# Mutating a nanobody against a Pseudomonas carrier domain-containing protein

Target, a carrier domain-containing protein from Pseudomonas: MEDTVLKLIEEAMEAGEGTLSKEQSLDWDSIAVLTFMSLANERLDKNLSANRLNACKSVDDVIGLVTES

Starting nanobody (VHH), numbered sequentially along the chain: QVQLVESGGGLVQAGGSLRLSCAASGFTFPLVPYRWYRQAPGKEREWVAAIIVASGRTYYADSVKGRFTISRDNAKNTVYLQMNSLKPEDTAVYYCNVLTLDEDGILQSYWGQGTQVTVSA

Modelled complex:
């Protein structure tokens, strides 16, 4: 699951595969956040909150958000 | 109230083409993606394609890559699915879907009524 979420973040940000790490500071714009929400809904059957995603500061924060549901 | 109206379905011979349309109205900003799904008799509904409204970026299921193209008319709030090189296994009811972001930042899903596509051998 963690590798899957990491790859979705990379895809949403258009950052090349394997370019992010779990501890990395996350700086993404609203387009990337919305894209990630769409991918998570489609591929992971997750309905995430934009407000909570915008509060995430690291890739690890996003992974934690996806896995807690 | 969000409404989605699909059109353009019909009967076509294998190897042929169809273009589906989905007109969206009554939506509350923002729409996040438009998506196309399909459901064949006796099977689970399956995702076909998506377009991210904000970026125009497109995504496709492996079974339709290279044959189907999703696009959007920015002026009309209409999304299209161009289906080429159709095969009998593409026979299904095709559904338009959107996800909208409500004021609490939660995605809300809305579905059209579907349009039948039948591909004869």

All structures and binding effects described here were predicted by computation, not measured.

## 1. V32→W

The CDR1 mutation V32→W ranked far worse than the starting design. Tryptophan lay against target L34, as valine had, and binder P33, I52 and L99 gained packing on target L34, T35 and S38, respectively. These added contacts did not explain the decline, although the bulky ring may have been hard to accommodate.

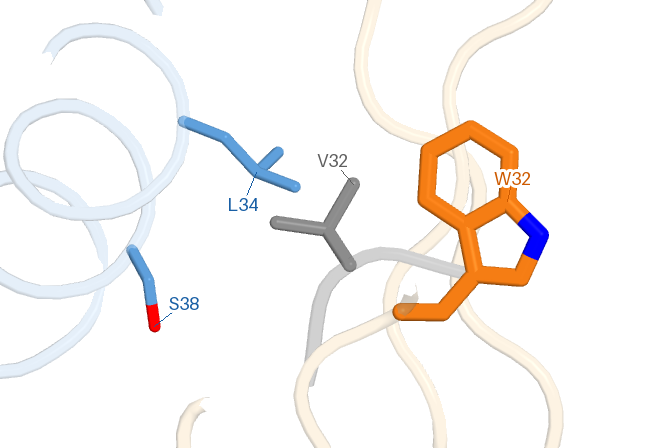
V32→W beside target L34 and S38, with the old side chain gray, the new one orange and target residues blue. Only one of the repeated predictions is pictured each time, with dashes for its possible hydrogen bonds; only those that persist from model to model count as bonds in the text.

## 2. G105→S/L107→I

Predicted binding was greatly reduced by G105→S/L107→I in CDR3. Serine kept glycine's backbone hydrogen bond to target A50 and added packing there. Isoleucine still touched target M37, but exchanged leucine's backbone bond to N47 for packing on N47 and a backbone bond to L48. Binder D104 lost its bond to target N51. The loop had apparently shifted, though neither mutation could be singled out as the cause.

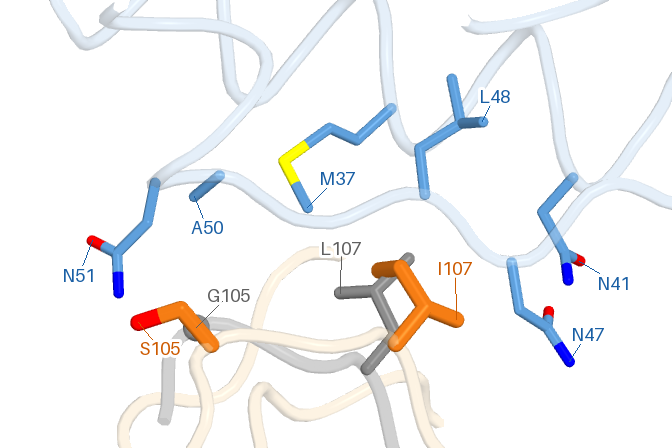
G105→S/L107→I with target M37, N41, N47, L48, A50 and N51.

## 3. Y59→Q

With Y59→Q in CDR2, the design ranked far worse. Tyrosine had rested on target E11 and L39, whereas the glutamine variant could not be placed reliably on the target. A broad ring probably supplied packing that a narrow, polar side chain could not.

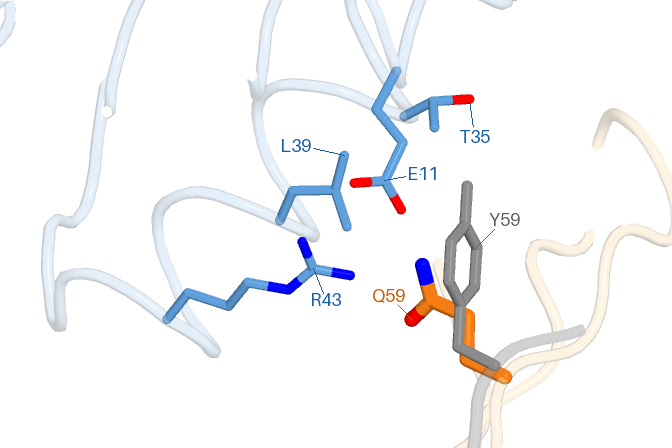
Y59→Q with target E11, T35, L39 and R43.

## 4. P33→S

Predicted affinity was higher with P33→S in CDR1. Proline had only grazed target S38, but serine formed a hydrogen bond with it. Binder W47 gained packing on target R43, and binder I52 and Y59 on T35, while hydrogen bonds from binder Y37, R57 and L107 to target E42, E11 and N47, respectively, disappeared. A small polar partner for S38, with closer packing nearby, seemingly outweighed those losses. This variant became the current lead.

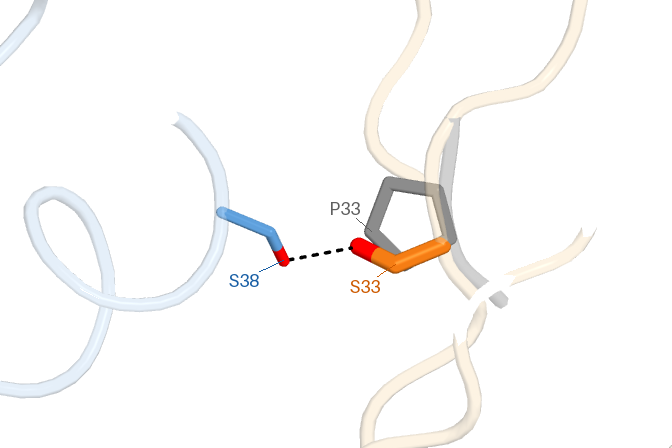
P33→S beside target S38.

## 5. L101→Y

The CDR3 variant L101→Y ranked far below the current lead. Leucine had packed against target A50, whereas tyrosine left that contact and merely brushed M37. New packing between binder Y59 and target E11 did not compensate. Tyrosine's polar hydroxyl may have been poorly suited to this nonpolar patch.

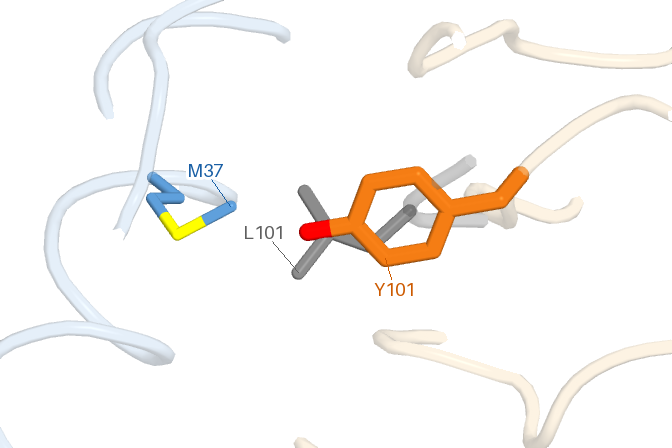
L101→Y near target M37, with the old binder superimposed on the new pose.

## 6. A50→R

Introducing A50→R in the binder's CDR2 sharply reduced predicted binding. Alanine had made only marginal contact with target E42, and with arginine no dependable model of the complex emerged. Although arginine can pair with glutamate, there may have been too little room for so long a side chain.

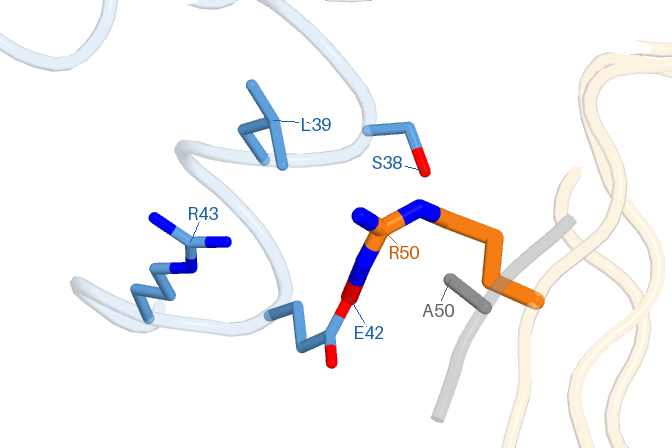
Binder A50→R with target S38, L39, E42 and R43.

## 7. G105→D

Predicted affinity was lower for G105→D in CDR3. Aspartate preserved the backbone bond to target A50 and added a hydrogen bond and packing with N51. Binder R57 also gained a bond to the backbone of target A12, and binder L101 reached target M37. The contacts therefore did not account for the result. Glycine may have allowed a loop shape that residues with side chains adopt less easily.

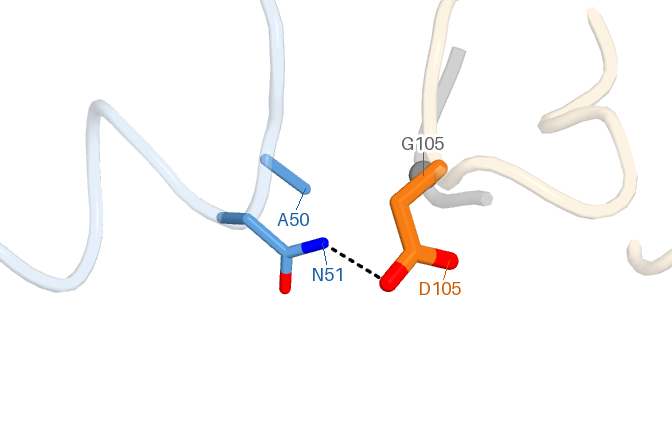
G105→D beside target A50 and N51.

## 8. Y59→W

The CDR2 mutation Y59→W improved predicted binding. Tryptophan retained tyrosine's packing on target T35 and L39 and added a hydrogen bond to E11. Binder R57 gained bonds to the backbone of target E11 and A12, binder L101 moved from target A50 to M37, and binder W47 lost its packing on target R43. The indole ring probably suited this site by combining a broad nonpolar face with a hydrogen-bond donor. The current lead now carried P33→S/Y59→W.

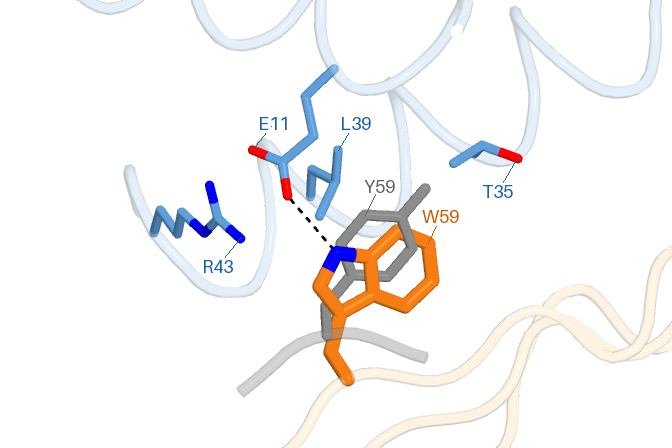
Y59→W with target E11, T35, L39 and R43.

## 9. R57→G

The variant with R57→G in CDR2 ranked worse. Arginine had bonded to the backbone of target E11 and A12 and lain against E14, while glycine made no lasting contact. Farther away, binder L107 traded packing on target N47 for a backbone bond. The decline was consistent with losing a long, positive side chain from an acidic part of the target.

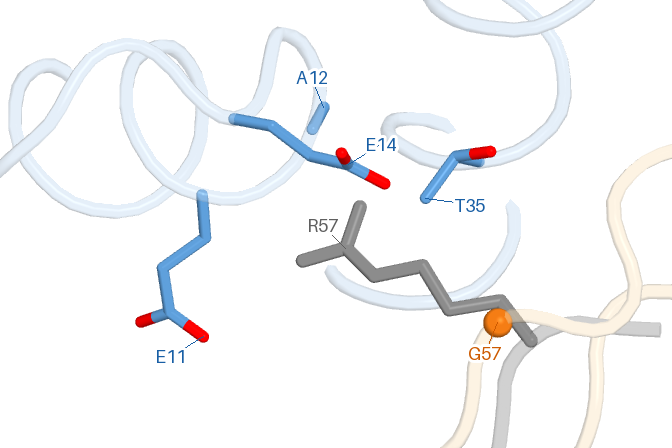
R57→G with target E11, A12, E14 and T35.

## 10. A54→E

Predicted binding was essentially unchanged by A54→E in CDR2. Glutamate packed on target I31 just as alanine had, suggesting that its charged tip could stay in solvent. The current lead was retained.

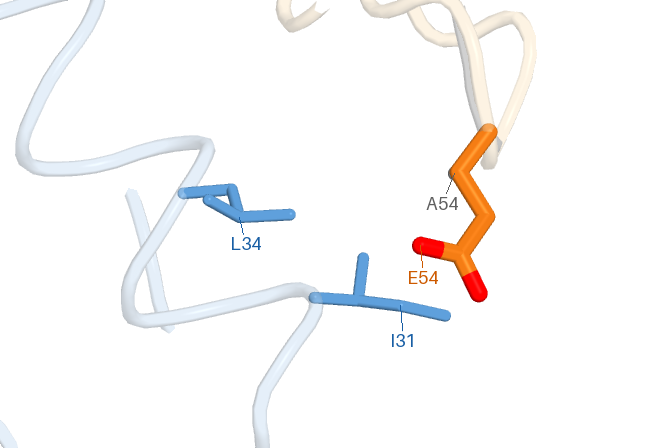
A54→E near target I31 and L34.

## 11. S55→D/D104→T

Together, S55→D in CDR2 and D104→T in CDR3 lowered predicted affinity. Aspartate at 55 packed on target I31, which serine had only skimmed, but brought a negative charge close to target E14. Threonine at 104 lost aspartate's backbone bond to target N51 and scarcely reached that residue. Binder L107 also stopped packing on target N47. Charge repulsion, the lost contacts or both could have been responsible.

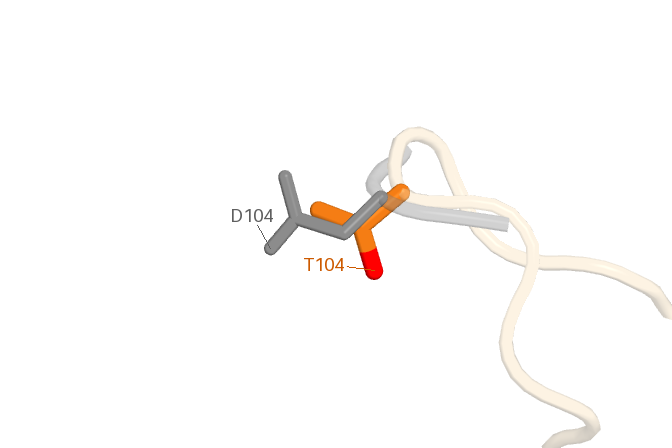
D104→T, with no target residue near enough to be drawn.

## 12. L101→F/L107→V

The CDR3 pair L101→F/L107→V ranked better and joined P33→S/Y59→W in the current lead. Phenylalanine extended leucine's packing on target M37 to L34 and A50. Valine gave up contact with target N41 but kept the packing on M37 and N47 and the backbone bond to L48.

Elsewhere, binder W47 gained a hydrogen bond to target E42, binder I106 packed on target N47, and binder Q108 bonded to N47. Binder A54 and D104 lost their respective contacts with target I31 and N51. Phenylalanine, lacking tyrosine's hydroxyl, plausibly matched the nonpolar patch well, but the gain could be credited only to the pair.

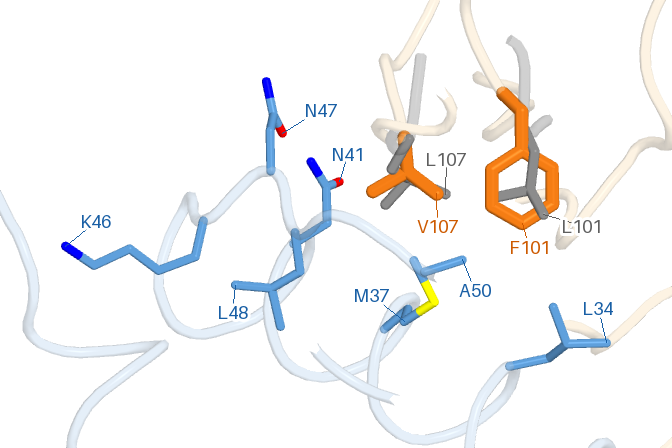
L101→F/L107→V with target L34, M37, N41, K46, N47, L48 and A50.

## 13. V107→S

With V107→S in CDR3, the design ranked about level with the current lead and was not carried forward. Serine gave up valine's packing on target M37 and N47, kept the backbone pairing with L48, and added hydrogen bonds to N47 and the L48 backbone. Binder F101 lost contact with target A50, and binder Q108 its bond to N47. The polar gains appeared to balance the losses.

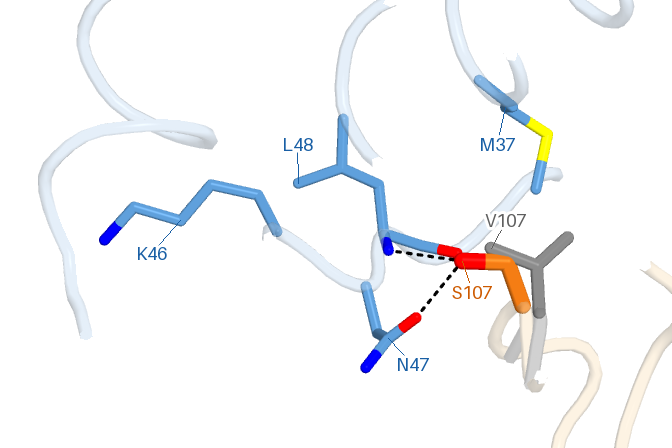
V107→S with target M37, K46, N47 and L48.

## 14. R57→K/I106→P

Predicted affinity was much lower for R57→K/I106→P, in CDR2 and CDR3. Lysine packed on target E14 and formed a salt bridge with it, but lacked arginine's bonds to the E11 and A12 backbone. Proline kept isoleucine's contact with target N47 but not S49. Binder G105 and Q108 lost their bonds to target A50 and N47, while binder E103 and D104 gained bonds to N51. Proline may have reshaped the loop, although its effect could not be separated from that of lysine.

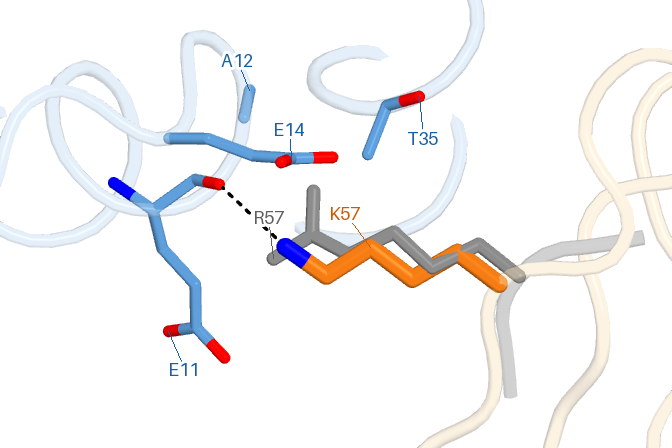
R57→K with target E11, A12, E14 and T35.

## 15. R35→I

The CDR1 mutation R35→I ranked far worse. Arginine had donated a hydrogen bond to target N41, whereas isoleucine only approached S38 and E42. A shorter, nonpolar side chain probably left these polar target residues without a suitable partner.

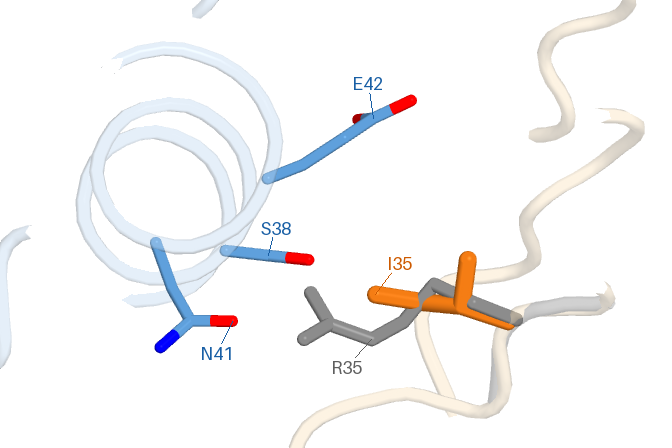
R35→I with target S38, N41 and E42.

## 16. W59→M/V107→H

Combining W59→M in CDR2 with V107→H in CDR3 greatly reduced predicted binding. Methionine still packed on target T35 and L39 but lacked tryptophan's bond to E11. Histidine lost valine's packing and its backbone bond to target L48, keeping only a faint contact with N47. Binder F101 and G105 also lost their contacts with target A50, and binder I106 its packing on N47. With both sites disturbed, the cost of each mutation remained uncertain.

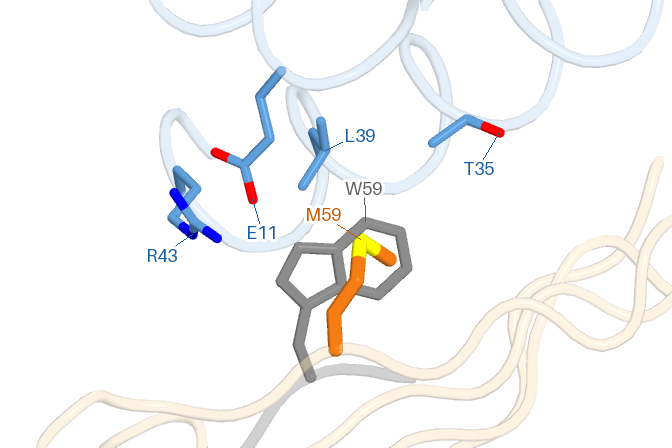
W59→M with target E11, T35, L39 and R43.

## 17. L99→F

Predicted affinity was lower after L99→F in CDR3. Phenylalanine retained leucine's packing on target S38 and N41 and reached M37 as well. The contacts offered no clear explanation, though the rigid ring may have crowded a space that leucine filled comfortably.

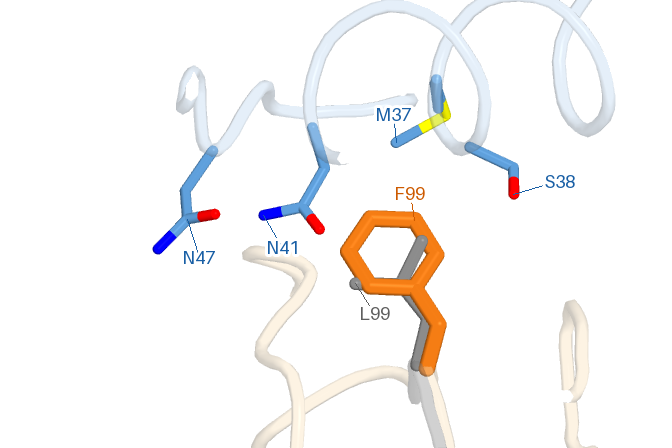
L99→F with target M37, S38, N41 and N47.

## 18. A54→I

The CDR2 variant A54→I ranked about the same as the current lead, which was kept. Like alanine, isoleucine sat at the fringe of target I31 and L34. Together with the glutamate result, this suggested a tolerant position at the edge of the interface.

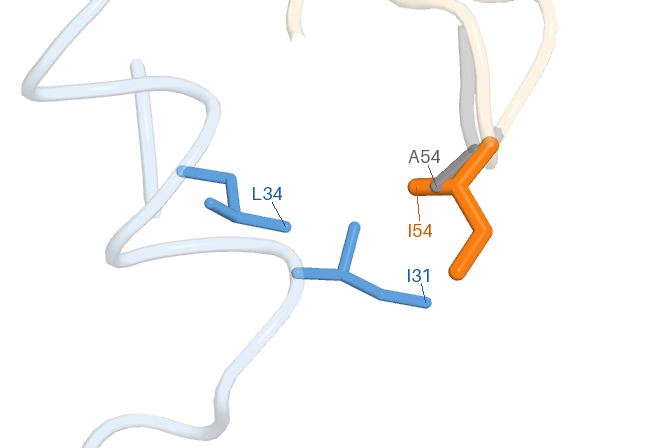
A54→I near target I31 and L34.

## 19. W59→Q/S109→A

Predicted binding was reduced by W59→Q/S109→A, in CDR2 and CDR3. Glutamine lost tryptophan's bond to target E11 and its packing on T35 and L39, making only glancing contacts with these residues, E42 and R43. Alanine, like serine, hardly reached target N41. Given the earlier glutamine result, position 59 was the likelier cause, although this variant did not isolate it.

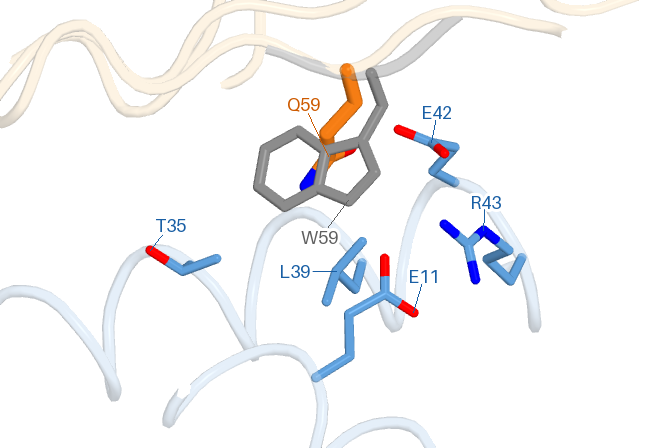
W59→Q with target E11, T35, L39, E42 and R43.

## What the predictions favor against this target

The best design carried P33→S/Y59→W/L101→F/L107→V. It ranked far better than the starting nanobody, and its interface was modelled with confidence.

Final sequence: QVQLVESGGGLVQAGGSLRLSCAASGFTFPLVSYRWYRQAPGKEREWVAAIIVASGRTWYADSVKGRFTISRDNAKNTVYLQMNSLKPEDTAVYYCNVLTFDEDGIVQSYWGQGTQVTVSA

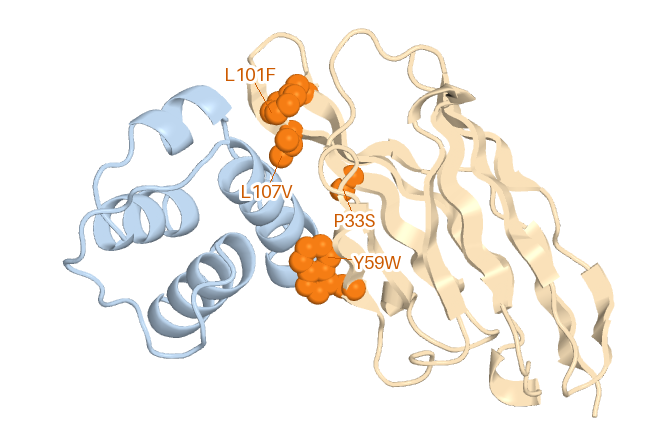
The final complex, with the target pale blue, the binder pale orange and side chains that differ from the start shown as orange spheres.

Along the target helix from L34 to E42, the predictions favored a mixture of polar partners and moderately sized nonpolar side chains. Binder S33 bonded to target S38, R35 to N41 and framework W47 to E42, while binder V32 packed on target L34, I52 on T35, and L99 on S38 and N41. In CDR2, tryptophan at 59 covered target T35 and L39 while bonding to E11, and arginine at 57 reached the E11 and A12 backbone beside E14.

In CDR3, the favored arrangement placed phenylalanine at 101 over target L34, M37 and A50, alongside a compact residue at 107, where valine and serine ranked alike. Binder G105 and V107 paired with the backbone of target A50 and L48, supported by binder I106 on target N47 and S49 and binder Q108 on N47.

The predictions argued against tryptophan at binder position 32, arginine at 50, phenylalanine at 99, tyrosine at 101 and aspartate at 105, and against giving up the arginines at 35 and 57 or the aromatic ring at 59. Negative charge near target E14, proline at binder position 106 and histidine at 107 were suspect, but were tested only alongside other mutations. Position 54 tolerated both a charged and a nonpolar replacement. Throughout, extra contacts alone were a poor guide to predicted affinity, and the size and polarity of each side chain appeared to matter more.